The target was a phytocyanin domain-containing protein from Oryzinae, the group of grasses that includes rice. Its binding site combined largely hydrophobic strands with loops and short helices whose backbone lay open to hydrogen bonding.

Target sequence: MGVMGWPNYKPFRAGDVLLFKYKAGQHNVVVMRDPVAYSLCRQFPPNATTYSSGDDRVTLAHGMTFFLCNVSDHCTNGMMMVVTAS

Starting nanobody: QVQLVESGGGLVQAGGSLRLSCTASGRTSSIYTIAWFRQAPGKERDRVSAINLQIGRPWYHDSVKGRFTISRDNAKNTVYLQMNSLKPEDTAVYYCAAEALDDLVVYFDYEYWGQGTQVTVSS

With each chain numbered sequentially, the binder's CDR3 ran along target residues L19 to K21, backbone to backbone. CDR1 and CDR2 met the target's N-terminal segment and its stretch from C75 to V82.

Every structure here, and every gain, loss or tie, was computed rather than measured. Each mutant was made from the best design so far, the incumbent, and compared with it.

## Mutant 1: F108I

F108 in CDR3 nestled among target F20, H27, V29, L68, C69 and M79. Replacing it with isoleucine brought a large predicted loss. I108 bonded to the backbone of target K21 and touched Y22, but kept only H27 and M79 of the original partners. A shorter, branched side chain probably could not fill this hydrophobic pocket.

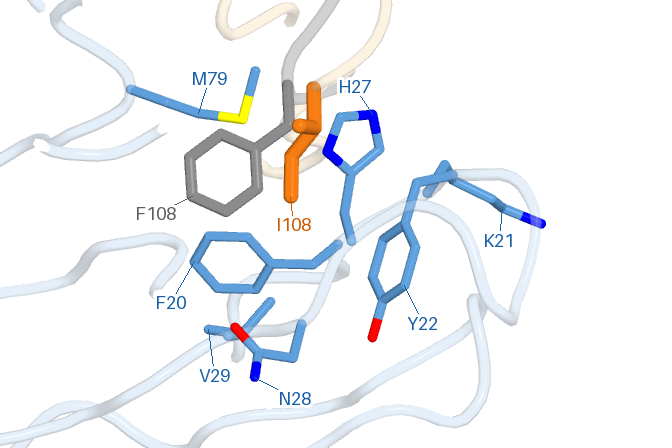
F108I beside target F20, H27, V29 and M79, with the old side chain gray, the new one orange and target residues blue. These views use one predicted model apiece and draw its polar contacts as dashes; the text follows the consensus of the predictions, so the two can differ.

## Mutant 2: S30D/R57E/V106A

S30 touched target Y9, R57 bonded to the backbone of target S39 and C75, and V106 lay against target F20 and M81. The mutations were predicted to be very harmful. No reliable complex emerged, so the removal of arginine's hydrogen-bond donors and valine's hydrophobic bulk were only possible causes.

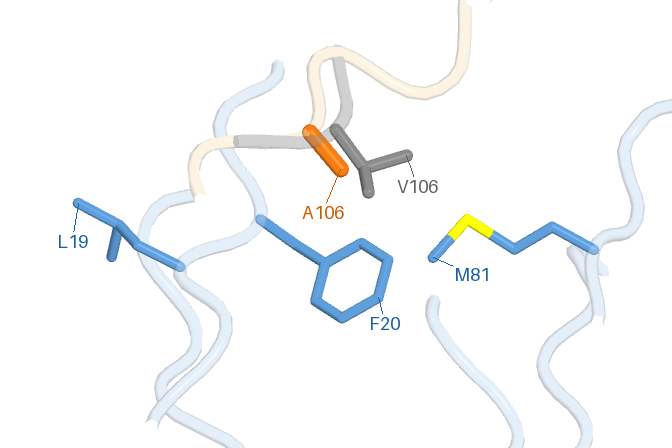
V106A with target L19, F20 and M81.

## Mutant 3: A50L/D102T/D103N

A50 grazed target N77, D102 grazed target Y9, and D103 made a backbone hydrogen bond to that tyrosine. A predicted loss followed. L50 pressed against target N77 and G78, while T102 and N103 found no lasting partner. Binder T33 lost its hold on G78, perhaps crowded out by the leucine.

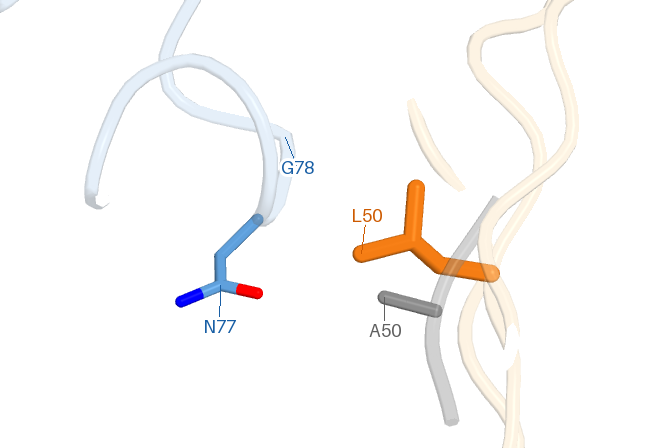
A50L beside target N77 and G78.

## Mutant 4: T28V

T28 in CDR1 only brushed target M4. Valine was predicted to be harmless but no improvement, and the incumbent stayed. V28 made a backbone hydrogen bond to target W6, which also met binder A24, but these peripheral contacts apparently added little.

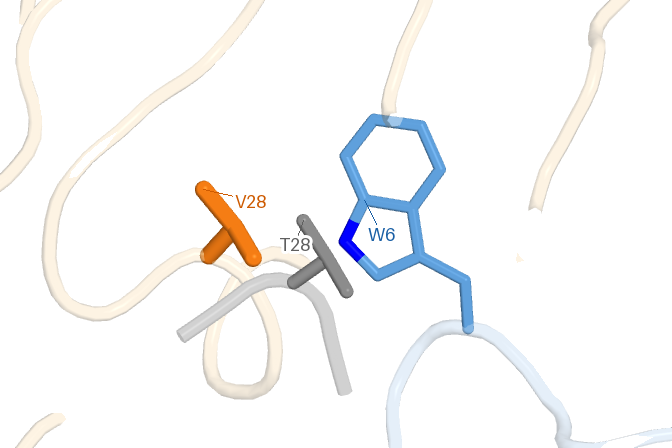
T28V with target W6.

## Mutant 5: T33N

T33 in CDR1 rested on target G78 and bonded to its backbone. Asparagine gave a predicted gain, and this mutant became the incumbent. N33 kept both interactions and added a bond to the backbone of target N77; binder N52 also engaged G78, and binder E99 reached target M79. The longer amide side chain probably suited the exposed backbone around the glycine.

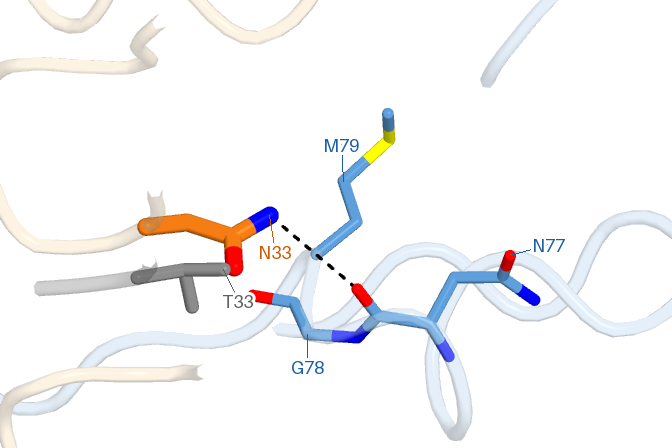
T33N beside target N77, G78 and M79.

## Mutant 6: I31T/F108N/Y110A

In the new incumbent, I31 touched target W6, F108 filled its pocket, and Y110 skimmed target N77. The predicted loss was large. T31 and A110 made no stable contact, and N108 kept the backbone bond to target K21 but left F20, V29, L68, C69 and M79. Placing a small polar group at a hydrophobic pocket probably contributed.

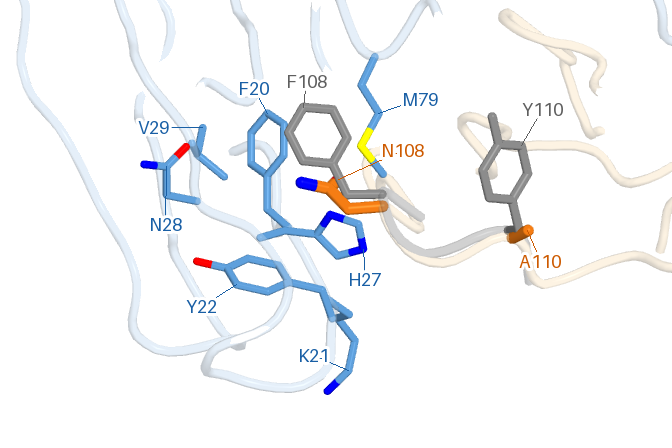
F108N/Y110A with target F20, Y22, H27 and M79.

## Mutant 7: R57Q/D103E/D109E

R57 bonded to the backbone of target S39 and C75, D103 had no steady partner, and D109 bonded to target H27 and the K23 backbone. This combination was predicted to be harmful. Q57 lost contact, E103 grazed target K10 and F12, and E109 exchanged target H27 for Y22. The missing arginine bonds, along with those lost by binder N33, offered a plausible explanation.

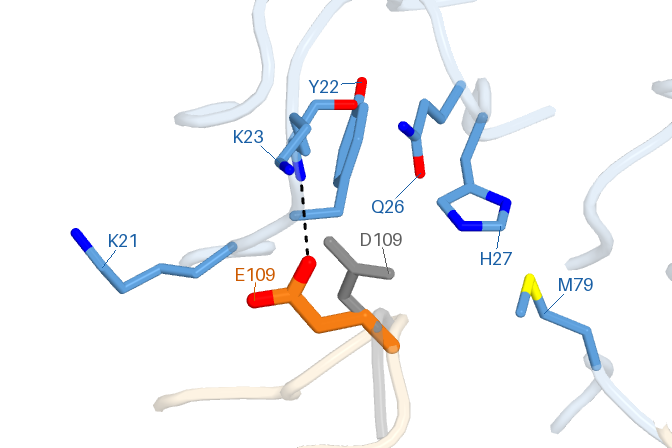
D109E near target Y22, K23 and H27.

## Mutant 8: Y32V/L53R/L104W

Y32 covered target M80 and M81, L53 touched target W6, and L104 sat against target F12 and L18. The result was a large predicted loss. The binder shifted: V32 kept only M81, R53 scarcely reached target P7, and W104 traded L18 for target K10 and D16. Reshaping several hydrophobic contacts at once may have spoiled the fit.

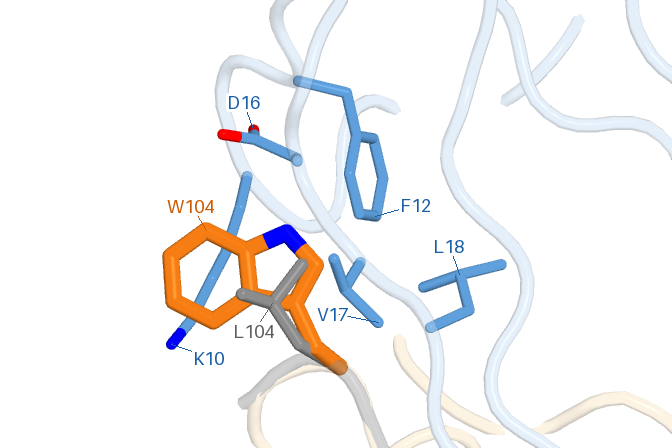
L104W among target K10, F12, D16 and L18.

## Mutant 9: Y32L/N52Y/F108Y

Y32 lay on target M80 and M81, N52 bonded to the backbone of target G78 and M80, and F108 occupied its pocket. Changing all three was predicted to be very harmful. L32 exchanged M80 for target P7, and Y108 bonded to the backbone of target N28 but lost L68 and C69. Y52 bonded to target N77 instead, and its bulk may have displaced binder N33, which lost its contacts there.

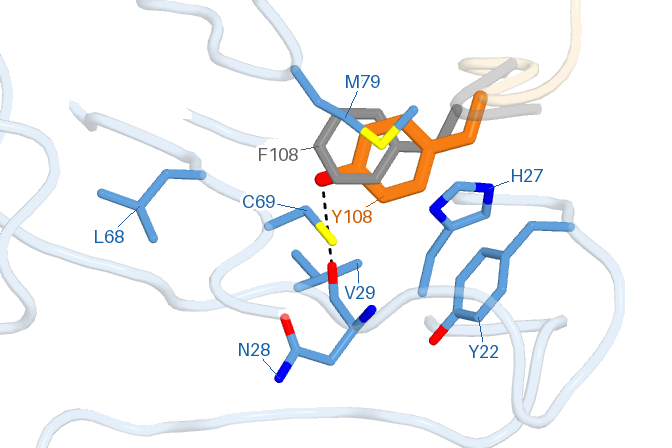
F108Y with target N28, V29, L68 and C69.

## Mutant 10: S29T/R57N/W59T

S29 paired with the backbone of target N8, R57 bridged target S39 and C75, and W59 covered target T76 and N77. The mutant showed a predicted loss. T29 moved to target V3 and Y9, N57 held nothing steadily, and T59 replaced the ring's packing with a hydrogen bond to target N77. The shorter CDR2 side chains probably lacked reach.

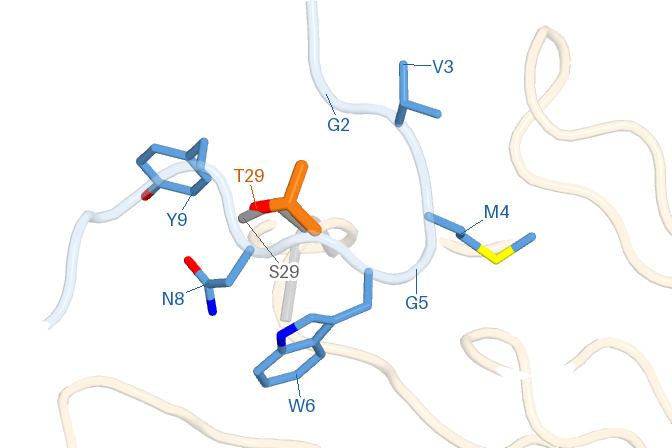
S29T near target V3, N8 and Y9.

## Mutant 11: Y32F/I34V/L104M

Y32 contacted target M80 and M81, I34 met target W6, and L104 touched target F12 and L18. These mutations were predicted to be helpful and passed into the incumbent. F32 kept both methionines, V34 lost contact, and M104 added target D16 while retaining leucine's interactions. Flexible methionine may have fitted that surface better, although its contribution was not isolated.

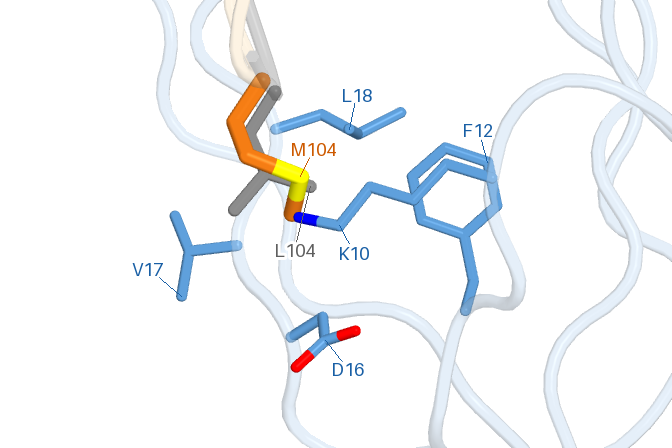
L104M with target F12, D16 and L18.

## Mutant 12: N52L/L101M/M104F

N52 bonded to target G78 and M80, L101 touched target F12, and M104 spanned target F12, D16 and L18. A large predicted loss resulted. M101 and F104 both touched more of the target, but L52 could not make asparagine's hydrogen bonds, and binder N33 lost its bond to G78. The extra packing apparently failed to compensate.

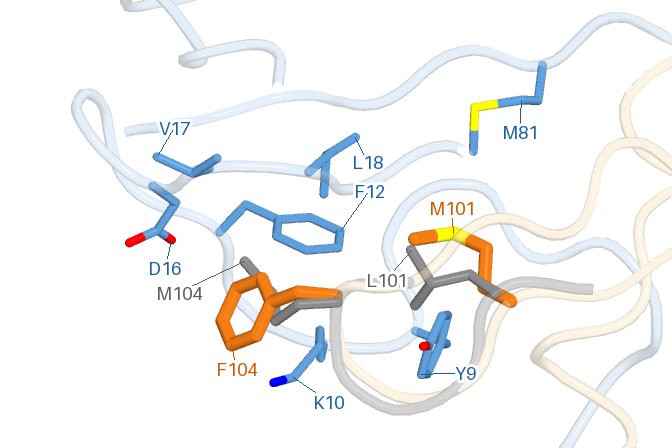
L101M/M104F among target Y9, K10, F12 and M81.

## Mutant 13: F32Y/Y107I/D109P

F32 rested on target M80 and M81, Y107 leaned on target K21, and D109 touched target Y22 while bonding to K23 and H27. With a predicted gain, this mutant took over as the incumbent. The restored Y32 kept both methionines, I107 only grazed K21, and P109 packed against H27, as did binder F108. Proline may have stiffened CDR3 favorably, but with the aspartate's bonds gone, contacts alone did not explain the gain.

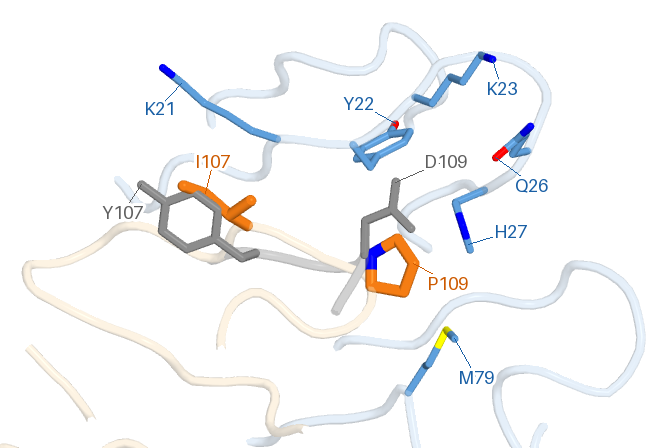
Y107I/D109P beside target K21, Y22, K23 and H27.

## Mutant 14: N52W/L101V/V105I

N52 held the backbone of target G78 and M80, L101 sat among target P7, F12, L18 and M81, and V105 touched target L19. The set was predicted to be very harmful. In a shifted complex, W52 lost the M80 bond and V101 kept only F12, although I105 added target K21. Extra bulk at 52 and too little at 101 may have unseated the binder.

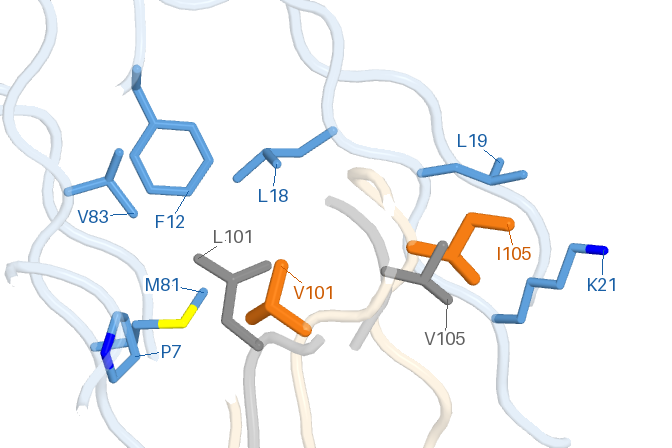
L101V/V105I with target P7, F12, L19, K21 and M81.

## Mutant 15: Y32R/N33L/I55L

Y32 lay against target M80 and M81, N33 bonded to target G78, and I55 also touched M80. The outcome was a predicted loss. R32 swapped packing on M80 for a bond to its backbone, L55 kept its partner, and CDR1 rearranged along the target's N-terminal segment. L33 touched target G78 and M79 without the hydrogen bond, a likely part of the cost.

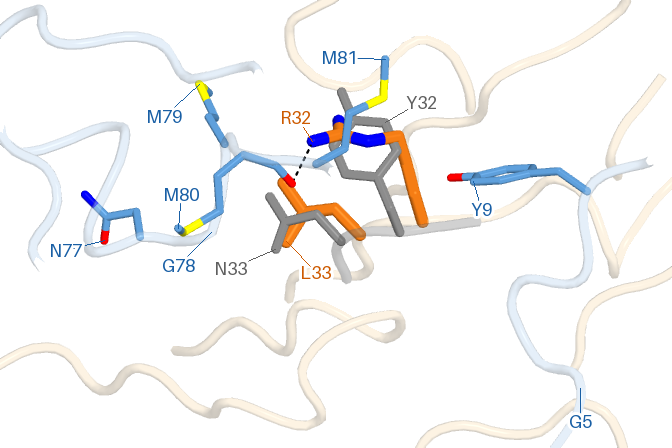
Y32R/N33L near target G78, M79, M80 and M81.

## Mutant 16: R27Y/Y32Q/R57L

R27 sat near the like charge of target K10, Y32 covered target M80 and M81, and R57 bonded to target S39 and C75. The predicted loss was severe. The complex could not be modelled with confidence, but any relief of charge repulsion was perhaps outweighed by losing the ring at 32 and the donors at 57.

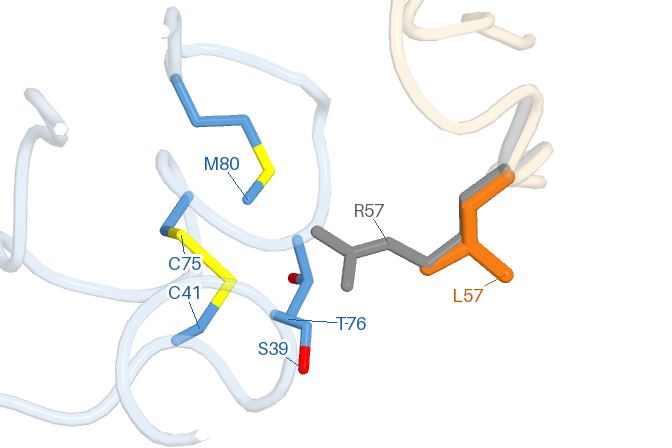
R57L laid onto the incumbent's pose, near target S39, C75 and M80.

## Mutant 17: T28S/L101G/F108L

T28 bonded to the backbone of target G2, L101 contacted the patch around target F12, and F108 met target F20, Y22, H27 and V29. These substitutions were predicted to be highly harmful. The binder's placement became uncertain, plausibly because two hydrophobic anchors in CDR3 shrank together.

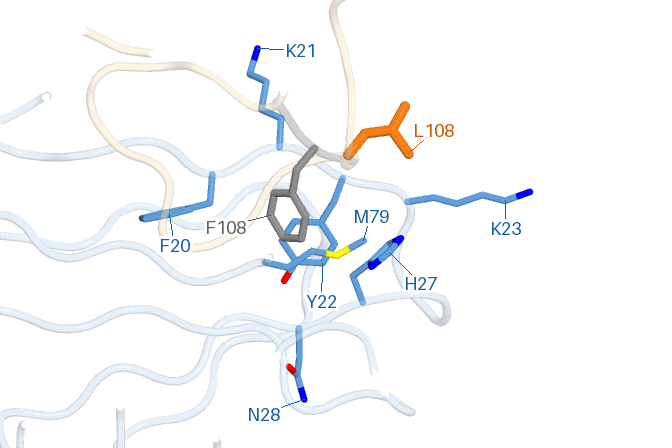
F108L overlaid on the incumbent's pose, with target F20, Y22 and H27.

## Mutant 18: N33D/E99D/F108N

N33 bonded to target G78, E99 brushed target G78 and M79, and F108 sat in its pocket. This mutant incurred a large predicted loss. No dependable structure showed why, though aspartate normally lacks asparagine's side-chain donor, and asparagine is a poor substitute for a hydrophobic ring.

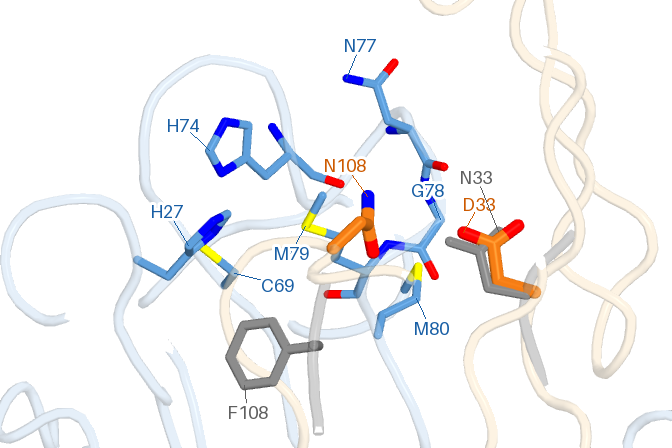
N33D/F108N placed on the incumbent's pose, near target H27, N77, G78 and M79.

## What the predictions favored

Mutant 13 was the best design overall. It carried T33N/I34V/L104M/Y107I/D109P and showed a large predicted gain over the start, with a confidently modelled interface.

Final nanobody: QVQLVESGGGLVQAGGSLRLSCTASGRTSSIYNVAWFRQAPGKERDRVSAINLQIGRPWYHDSVKGRFTISRDNAKNTVYLQMNSLKPEDTAVYYCAAEALDDMVVIFPYEYWGQGTQVTVSS

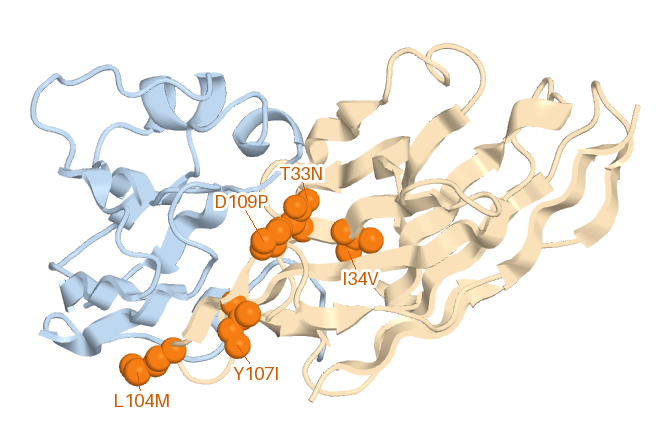
The final complex, with the target pale blue, the binder pale orange and side chains that differ from the start as orange spheres.

The predictions favored a CDR3 that paired its backbone with target L19 and K21 while covering the hydrophobic surfaces nearby. Phenylalanine at binder position 108 was the clearest requirement: isoleucine alone caused a large predicted loss, and every other replacement, even tyrosine, accompanied one. Leucine at 101, methionine at 104 and valine at 106 supplied further packing, and proline at 109 fitted against target H27.

Around target N77 to M80, the preference was for compact amides, binder N33 and N52, that could bond to exposed backbone. These were supported by an aromatic ring at 32 over target M80 and M81, a long arginine at 57 reaching the backbone of target S39 and C75, and tryptophan at 59 over target T76 and N77.

Most mutations were tried in groups, so the cautions were largely inferences. The predictions argued against shrinking binder positions 101 and 108, placing aromatic rings at 52 or 104, removing the ring at 32 or the arginine at 57, and trading hydrogen bonds to the target's backbone for extra hydrophobic contact.